# Side-chain changes in an antibody Fv directed at an actinomycete S1 domain

The surface covered by the binder lay across several strands and loops of an S1 RNA-binding domain-containing protein from Actinomycetes. It combined a patch of exposed phenylalanines with a neighbouring glutamate and arginine, and a tryptophan and further charged residues stood to one side. The starting antibody Fv met it chiefly through the third complementarity-determining region of each chain, CDR-H3 and CDR-L3.

Target sequence: MAMSASEYPELWAFLTARHRGEILSGTVAAIERFAVFVALDDGPAHPVFPGVGFITIPELSWRHVEAVSDVVQVGQRVSCEFLQFDTWNGEARLSLRATGPDPSRRSPTASRWGRRRGGGSPG

Starting design: VH: EVQLVESGGGVVQPGRSLRLSCAASGFTFSDYIMHWVRQAPGKGLEWVAVIGPDRGNTYYADSVKGRFTISRDNSKSTLYLQMNNLRAEDTAVYYCARDLYDDDDYSYYFGSTLGYWGQGTLVTVSS VL: QSVLTQPPSVSAAPGQKVTISCSGSSSIMEDGWVSWYQQLPGTAPKLLIYDNNKRPSGIPDRFSGSKSGTSATLGITGLQTGDEADYYCGTLDSNLRRYVFGGGTKLTVL

The predicted pose of the binder on its target:
């Protein structure tokens, strides 16, 4: 069932204020077979899931991923690119592919050069 | 052995309500994601709803959203489907299914594999 | 409206082999785990293949599964008349968190 702004105004306000490409930091809260939940440092808790952040397998690595647990583990600190607001689930769709180093220390010039691109479209 | 036994089917008029039950045995019911799937006569399988082990995580097919409610009573090892405002297109055999994976294996919040199925209960909606 | 496309029917003689395809969008198929379900006439479905290519206990190895890109394939060798059934693929749409089935394929053993 879709969530709504009137039920969760603080969550909706936080997510609406995010922009594609913005770097968000958090902690891996749970690992599913096909995705990762991230508890974001500066966001509200999710009323249903263990984290507001959600990373699907294609967004975990530029390389093929055999298992999510090969890439991340619960409790791991991560820096993620915000892709879009998933209004159905009230979540931030995130990517780890482009953020190998801690993005808070990355040179702005280095992050936009080369052939690297966020290959994950909003799902 | 894993057993799932559906009940509560019958013939009802459009606009009425019906509640299906699925009695589960042979496994720790509270560890598993549960599904309802339906099949209209002569048609294919249509997934209807899923509920997580803790009862708070539910999803529905668009065709039933707002009219059907999946629920469970873990103390009675029983899955339910409350069907309100029934329509002719809801006529089907309704199957209870257990997800293959328990919460220790991987999928705690979402079902991914319908591992075990009941034999179904028929719901007929006609005037 | 099935998001997973299967041929409506396939047929072959006893002893032969067939494949049944299941295709969908890249967002569902490329990183998804496909299951196959067998529904014999007048019975409930049962799990035949899971995780693209794994067989549950009791399923003979003449049933096999594979997935490449946006297509999954169920393979059946040594066809028997008892294999005549409807076959469905299914997978989780992880974006919508809803399970989806293909439209089904009727296998006739001639």
């Amino acid at each position: 069932m879709a969530m709504s702004a009137s039920e969760y105004p603080e969550l909706w306000a936080f997510l609406t204020a995010r922009h594609r490409g913005e770097i968000l930091s958090g902690t891996v809260a749970a690992i599913e077979r096909f995705a990762v939940f991230v508890a974001l440092d500066d966001g509200p808790a999710h009323p249903v899931f263990p984290g507001v952040g959600f990373i699907t397998i294609p967004e975990l690595s530029w390389r093929h991923v055999e298992a999510v647990s090969d890439v991340v583990q619960v409790g791991q600190r991560v820096s993620c690119e915000f892709l879009q607001f998933d209004t159905w689930n009230g979540e931030a769709r995130l990517s780890l592919r482009a953020t190998g180093p801690d993005p808070s220390r990355r040179s702005p010039t280095a992050s936009r050069w080369g052939r690297r691109r966020g290959g994950g479209s909003p799902g | 052995e894993v057993q799932l036994v559906e009940s509560g089917g019958g013939v009802v008029q459009p606009g009425r309500s019906l509640r299906l039950s699925c009695a589960a045995s042979g496994f720790t019911f509270s560890d598993y994601i549960m599904h309802w799937v339906r099949q209209a006569p002569g048609k294919g399988l249509e997934w209807v709803a899923v509920i997580g082990p803790d009862r708070g995580n539910t999803y529905y097919a668009d065709s039933v959203k707002g009219r059907f409610t999946i629920s469970r009573d873990n103390s009675k090892s029983t899955l339910y489907l409350q069907m309100n405002n029934l329509r002719a297109e809801d006529t089907a055999v309704y199957y209870c299914a257990r997800d293959l994976y328990d919460d220790d294996d991987y999928s705690y919040y979402f079902g991914s594999t319908l591992g075990y199925w009941g034999q179904g209960t028929l719901v007929t909606v006609s005037s | 409206q099935s998001v997973l496309t299967q041929p409506p029917s396939v047929s072959a003689a006893p002893g032969q082999k067939v494949t049944i395809s299941c295709s969908g969008s890249s967002s569902i198929m490329e990183d998804g785990w496909v299951s196959w379900y067998q529904q014999l006439p007048g019975t409930a479905p049962k799990l035949l293949i899971y995780d693209n290519n794994k067989r549950p206990s009791g399923i003979p190895d003449r049933f096999s599964g594979s997935k490449s890109g946006t297509s999954a394939t169920l393979g059946i060798t040594g066809l028997q008349t008892g294999d005549e059934a409807d076959y469905y693929c299914g997978t989780l749409d992880s974006n919508l968190r809803r399970y989806v089935f293909g439209g089904g394929t009727k296998l006739t053993v001639l």

All structures and effects on binding were evaluated by computation, and none was measured. Binder residues carry the prefix H: (heavy chain) or L: (light chain), target residues carry none, and numbering runs sequentially along each chain. Each trial was built on, and compared with, the best design so far, called the incumbent.

## Trial 1. Light-chain position 92

With alanine in place of L:Leu92, computed binding went down sharply. The CDR-L3 leucine had rested against Phe34, and the variant yielded no reliable complex. A methyl group probably could not cover the ring as the longer, branched side chain had.

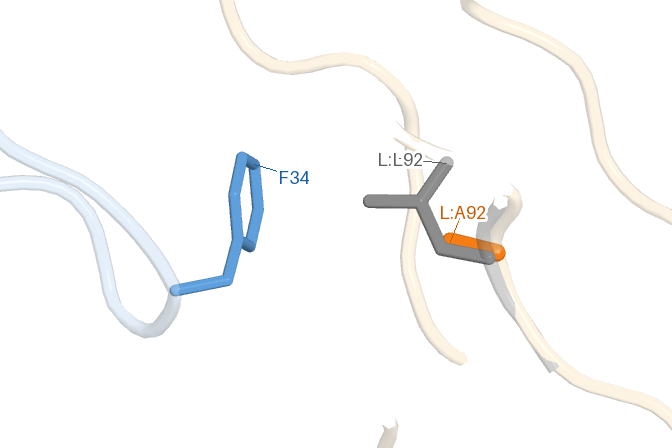
Alanine in place of L:Leu92 near Phe34, overlaid on the earlier pose, with the old side chain gray, the new one orange and the target blue. Dashes in these pictures mark polar contacts in a single prediction; only those that persist from model to model count as bonds in the text.

## Trial 2. Light-chain position 95

Arginine in place of L:Asn95 was predicted to be tolerated, without clear gain. The asparagine's hydrogen bonds to Arg93 gave way to a backbone hydrogen bond with Asn89. The binder shifted, bringing H:Tyr106 against Ile31 and L:Asp31 against Thr56, which may have offset the loss. The starting design remained the incumbent.

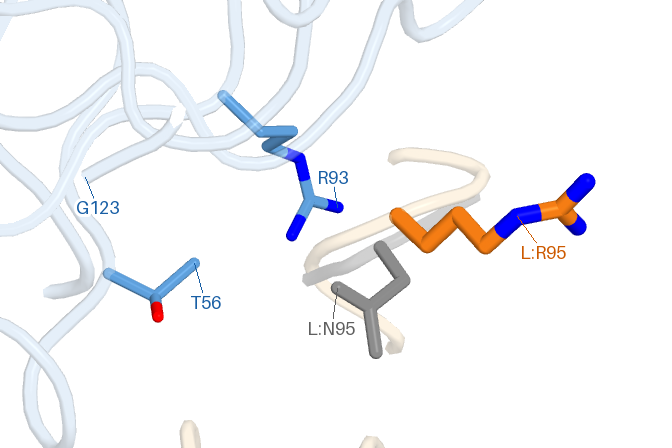
Arginine in place of L:Asn95, shown with Thr56, Arg93 and Gly123.

## Trial 3. Heavy-chain position 108

Lysine in place of H:Tyr108 had a strongly negative predicted effect. This CDR-H3 tyrosine had only grazed Glu32, yet the variant could not be placed on the target with confidence. So slight a contact did not explain the result; the residue may have helped to shape the loop.

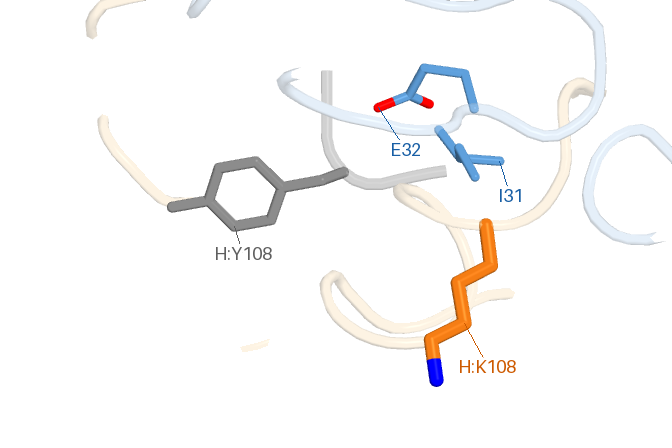
Lysine in place of H:Tyr108, overlaid on the earlier pose near Ile31 and Glu32.

## Trial 4. Heavy-chain position 110 and light-chain positions 31 and 97

Arginine in place of H:Phe110, tryptophan in place of L:Asp31 and lysine in place of L:Arg97 together underperformed badly in silico. H:Phe110 had nestled among Glu32, Phe34, Phe37 and Phe49, while L:Asp31 had touched Ile57 and L:Arg97 had formed a salt bridge with Glu91. No dependable pose remained. Placing a charge among aromatic rings was a plausible cause, although the changes could not be separated.

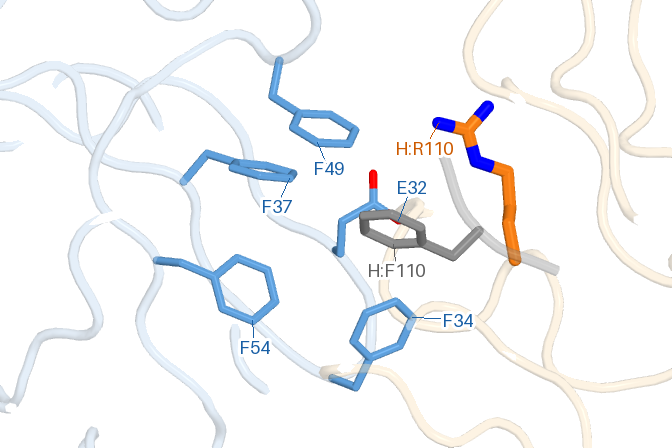
Arginine in place of H:Phe110, overlaid on the earlier pose among Glu32, Phe34, Phe37 and Phe49.

## Trial 5. Light-chain position 96

With arginine in place of L:Leu96, computed binding went up markedly. The CDR-L3 leucine had hardly reached Trp88, whereas the arginine packed against it, as suits a long side chain whose flat, cationic tip can lie on an indole ring. The pose also shifted: H:Tyr106 met Ile31 and Ser69, H:Ser107 met Ala30, and L:Arg97 left Asn89. The benefit may thus have been partly indirect. This variant became the incumbent.

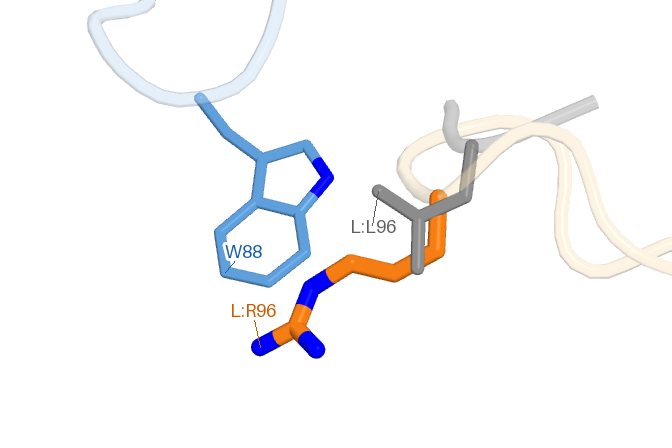
Arginine in place of L:Leu96 beside Trp88, with the old binder overlaid on the new pose.

## Trial 6. Heavy-chain position 108

Tryptophan in place of H:Tyr108 was predicted to be severely damaging. In the incumbent the tyrosine lay against Arg33, and the variant gave no trustworthy complex. Retaining an aromatic ring was not sufficient in this background, for reasons the contacts did not reveal.

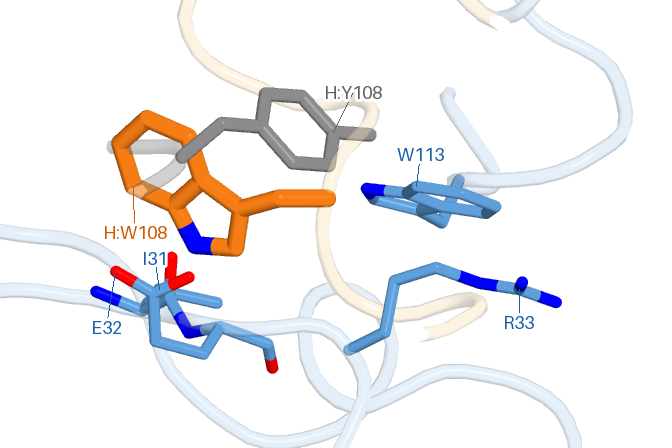
Tryptophan in place of H:Tyr108, overlaid on the earlier pose near Ile31, Glu32, Arg33 and Trp113.

## Trial 7. Heavy-chain positions 98 and 106 and light-chain position 33

Computed binding fell steeply with asparagine in place of H:Arg98, aspartate in place of H:Tyr106 and methionine in place of L:Trp33. H:Arg98 had made no persistent target contact, but H:Tyr106 had covered Ile31 and Ser69, and L:Trp33, in CDR-L1, had spanned Arg33, Phe34 and Ile57. Removing two broad rings at once may explain why no convincing pose emerged.

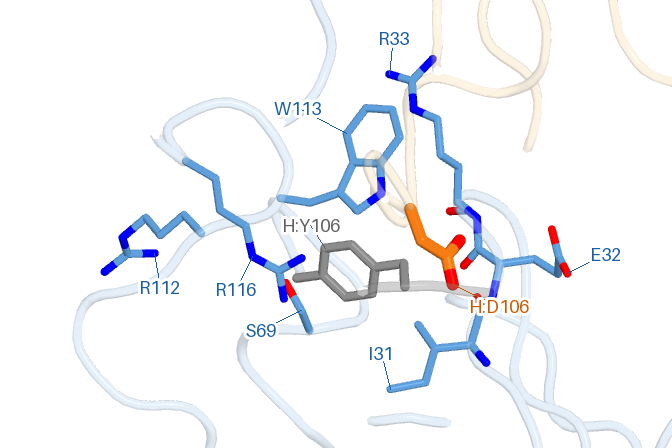
Aspartate in place of H:Tyr106, overlaid on the earlier pose near Ile31, Glu32, Arg33 and Ser69.

## Trial 8. Heavy-chain positions 100 and 108 and light-chain position 97

For isoleucine in place of H:Leu100, alanine in place of H:Tyr108 and lysine in place of L:Arg97, the predicted effect was strongly negative. The original residues had contacted Pro122, Arg33 and the Phe37, Phe49 and Phe54 rings, respectively. Lysine kept the charge that paired with Glu91 but lacked arginine's flat face, while alanine removed a ring altogether. The complex became uncertain, and no single change could be blamed.

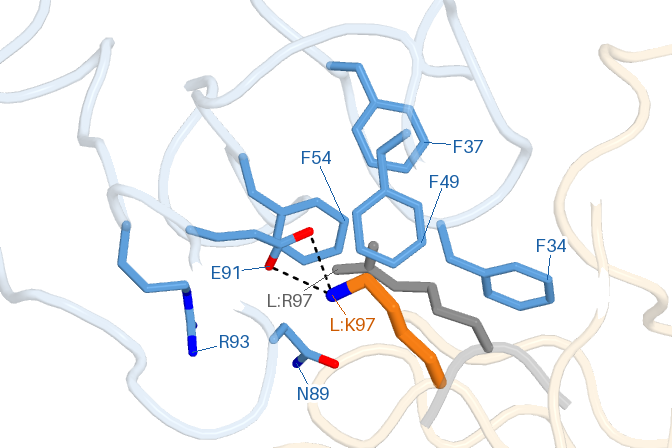
Lysine in place of L:Arg97, shown with Phe37, Phe49, Phe54, Glu91 and Arg93.

## Trial 9. Heavy-chain position 105 and light-chain positions 94 and 96

A variant with serine in place of H:Asp105, phenylalanine in place of L:Ser94 and leucine in place of L:Arg96 underperformed the incumbent in silico. The serine only brushed Ile31 and Ser69, and the two light-chain positions kept their partners, Phe34 and Trp88. L:Arg97 regained Asn89, but H:Ser107 and H:Tyr109 left Ala30, and H:Asp62 lost a hydrogen bond to the Met1 backbone. Reversing the change of trial 5 probably contributed; if so, contact with Trp88 alone did not account for arginine's advantage.

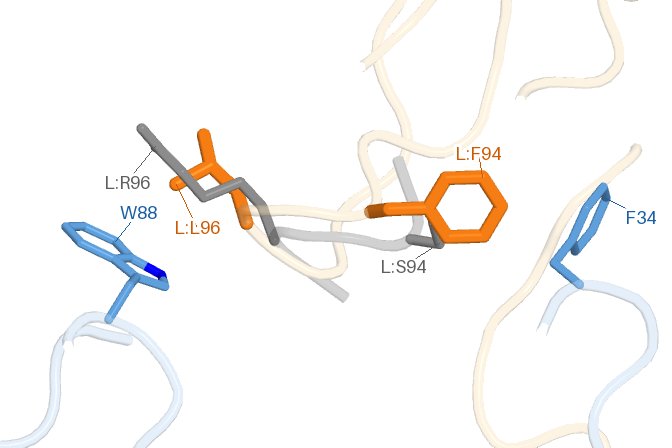
Phenylalanine in place of L:Ser94 and leucine in place of L:Arg96, shown with Phe34 and Trp88.

## Trial 10. Heavy-chain position 110

Tyrosine in place of H:Phe110 sent computed binding far down. The phenylalanine had sat among Glu32, Phe34, Phe37 and Phe49, and one added hydroxyl left the binder without a reliable pose. This suggested a closely fitted, largely nonpolar site with little room for a polar group.

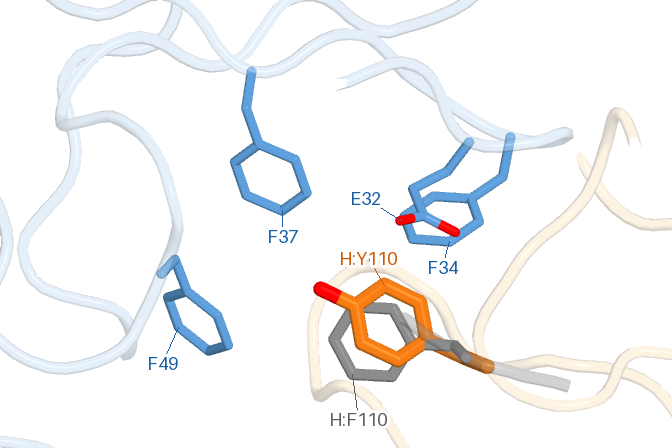
Tyrosine in place of H:Phe110, overlaid on the earlier pose among Glu32, Phe34, Phe37 and Phe49.

## Trial 11. Light-chain positions 31, 33 and 96

Leucine in place of L:Asp31, tyrosine in place of L:Trp33 and tryptophan in place of L:Arg96 were jointly predicted to be highly damaging. L:Asp31 had touched Pro58, L:Trp33 had covered Arg33, Phe34 and Ile57, and L:Arg96 had lain on Trp88. No credible complex was obtained. The smaller ring at position 33 or the lost charges could each have been responsible.

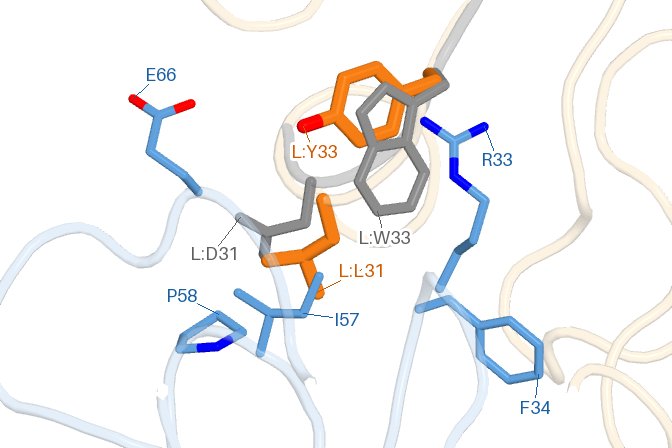
Tyrosine in place of L:Trp33 and leucine in place of L:Asp31, overlaid on the earlier pose near Arg33, Phe34, Ile57 and Pro58.

## Trial 12. Heavy-chain positions 98, 108 and 110

With lysine in place of H:Arg98, valine in place of H:Tyr108 and serine in place of H:Phe110, the design underperformed by a wide margin in silico. Position 98 had no lasting target partner, but the other changes stripped CDR-H3 of the rings facing Arg33 and the phenylalanine patch. The smaller side chains presumably left gaps, and the binder's placement became uncertain.

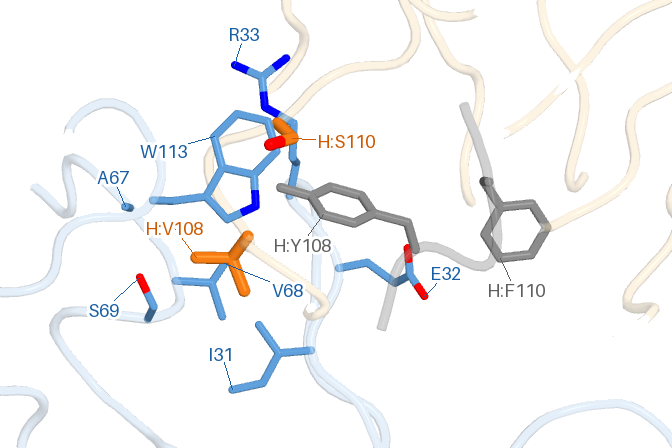
Serine in place of H:Phe110 and valine in place of H:Tyr108, overlaid on the earlier pose near Ile31, Glu32 and Arg33.

## Trial 13. Heavy-chain positions 59, 108 and 112

Tryptophan in place of H:Tyr59, tryptophan in place of H:Tyr108 and threonine in place of H:Ser112 were jointly predicted to be highly advantageous. H:Trp59, in CDR-H2, kept the contact with Phe49. H:Trp108 stayed against Arg33 and added a backbone hydrogen bond to Glu32, while H:Thr112 packed against and hydrogen-bonded to Arg33, which the serine had scarcely reached. H:Phe110 exchanged its packing on Glu32 and Phe37 for a backbone hydrogen bond to Glu32, and H:Ser107 lost its packing on Ala30.

Because H:Trp108 alone had been damaging in trial 6, its effect appeared to depend on one or both companions, perhaps through a closer fit around Glu32 and Arg33. All three changes passed into the new incumbent.

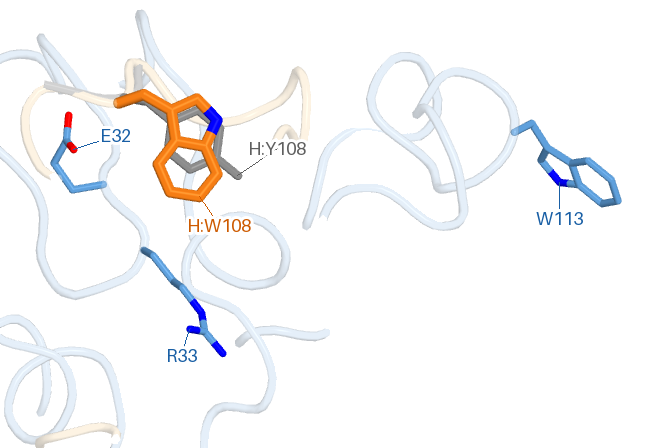
Tryptophan in place of H:Tyr108, shown with Glu32, Arg33 and Trp113.

## Trial 14. Heavy-chain position 110

The predicted effect of leucine in place of H:Phe110 was large and negative. Leucine still touched Phe34 but lost Phe49 and the backbone hydrogen bond to Glu32, and H:Tyr106 lost its bond to the Val68 backbone. Hydrophobicity alone seemed insufficient where a flat ring had bridged two phenylalanines.

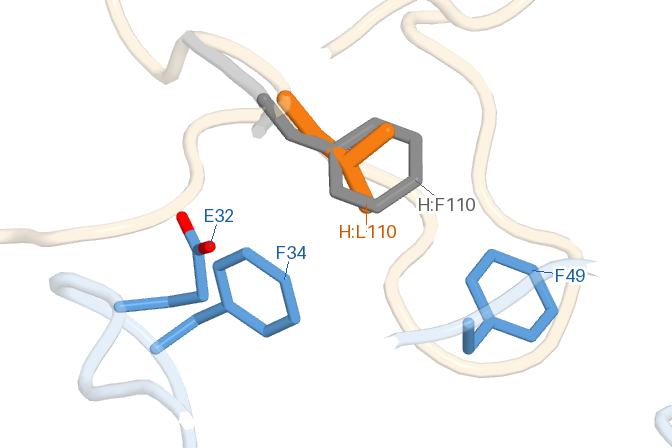
Leucine in place of H:Phe110, shown with Glu32, Phe34 and Phe49.

## Trial 15. Heavy-chain positions 100 and 106 and light-chain position 97

Isoleucine in place of H:Leu100, phenylalanine in place of H:Tyr106 and tyrosine in place of L:Arg97 together lowered computed binding greatly. The changes reshaped the side chain facing Pro122, removed the hydroxyl available to the Val68 backbone and abolished the charge paired with Glu91. No secure pose was found. Either polar loss may have outweighed any relief of repulsion between L:Arg97 and Arg93.

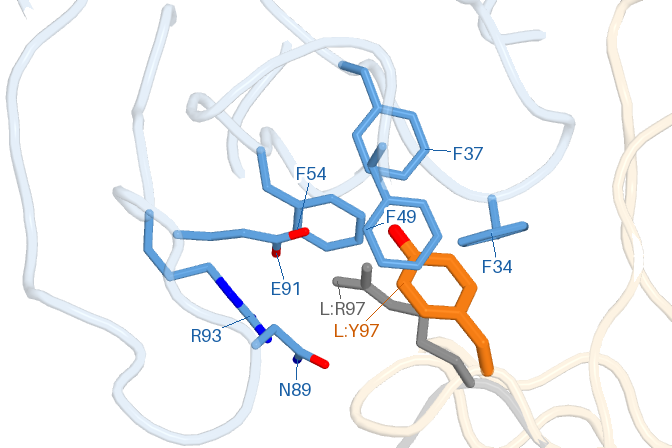
Tyrosine in place of L:Arg97, overlaid on the earlier pose near Phe49, Phe54, Asn89, Glu91 and Arg93.

## Trial 16. Heavy-chain positions 103 and 110 and light-chain position 51

Asparagine in place of H:Asp103, threonine in place of H:Phe110 and arginine in place of L:Asp51 were predicted to be very damaging in combination. H:Asp103 had only skimmed Gly119 and Gly120. However, threonine removed the ring between Phe34 and Phe49, and arginine put a like charge where CDR-L2 had formed a salt bridge with Arg33. Either could explain the absence of a reliable complex.

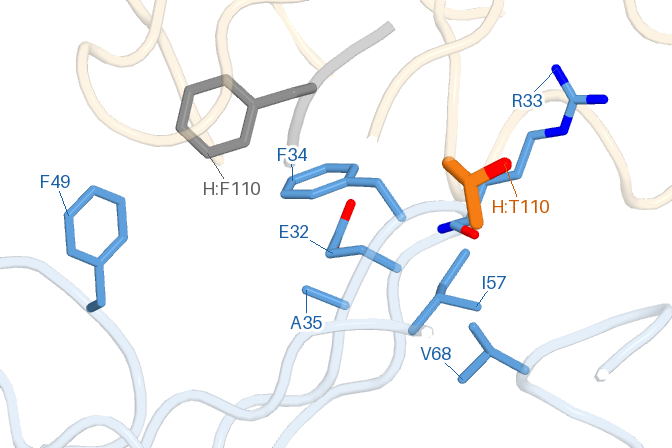
Threonine in place of H:Phe110, overlaid on the earlier pose near Glu32, Arg33, Phe34 and Phe49.

## The resulting design and the preferences of the target

The best design overall was that of trial 13, carrying L:Arg96, H:Trp59, H:Trp108 and H:Thr112. It far outperformed the starting design in silico, and its interface was predicted with confidence.

Final design: VH: EVQLVESGGGVVQPGRSLRLSCAASGFTFSDYIMHWVRQAPGKGLEWVAVIGPDRGNTWYADSVKGRFTISRDNSKSTLYLQMNNLRAEDTAVYYCARDLYDDDDYSWYFGTTLGYWGQGTLVTVSS VL: QSVLTQPPSVSAAPGQKVTISCSGSSSIMEDGWVSWYQQLPGTAPKLLIYDNNKRPSGIPDRFSGSKSGTSATLGITGLQTGDEADYYCGTLDSNRRRYVFGGGTKLTVL

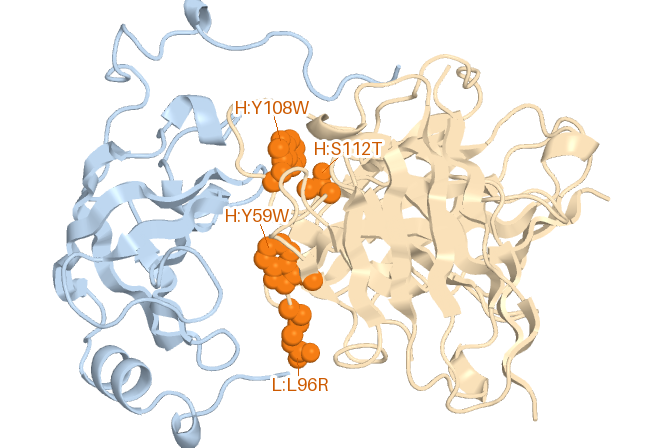
The final complex, with the target pale blue, the binder pale orange and side chains that differ from the start as orange spheres.

At the aromatic patch, the predictions favored phenylalanine at H:110 between Phe34 and Phe49, leucine over alanine at L:92 against Phe34, and arginine at L:96 beside Trp88. Around Glu32 and Arg33 they favored H:Trp108 with H:Thr112, introduced alongside H:Trp59 at Phe49.

The modelled interface also rested on L:Trp33 across Arg33, Phe34 and Ile57, on H:Tyr106 near Ile31 and Val68, and on salt bridges from L:Asp51 to Arg33 and L:Arg97 to Glu91. These residues were changed only in combinations, so the case for keeping each was less direct. Position L:95 accepted either asparagine or arginine.

The predictions disfavored every replacement tried at H:110, even tyrosine or leucine, and every lone change at H:108. Overall, they favored retaining closely fitted rings and complementary charges while extending contact with Arg33 and Trp88.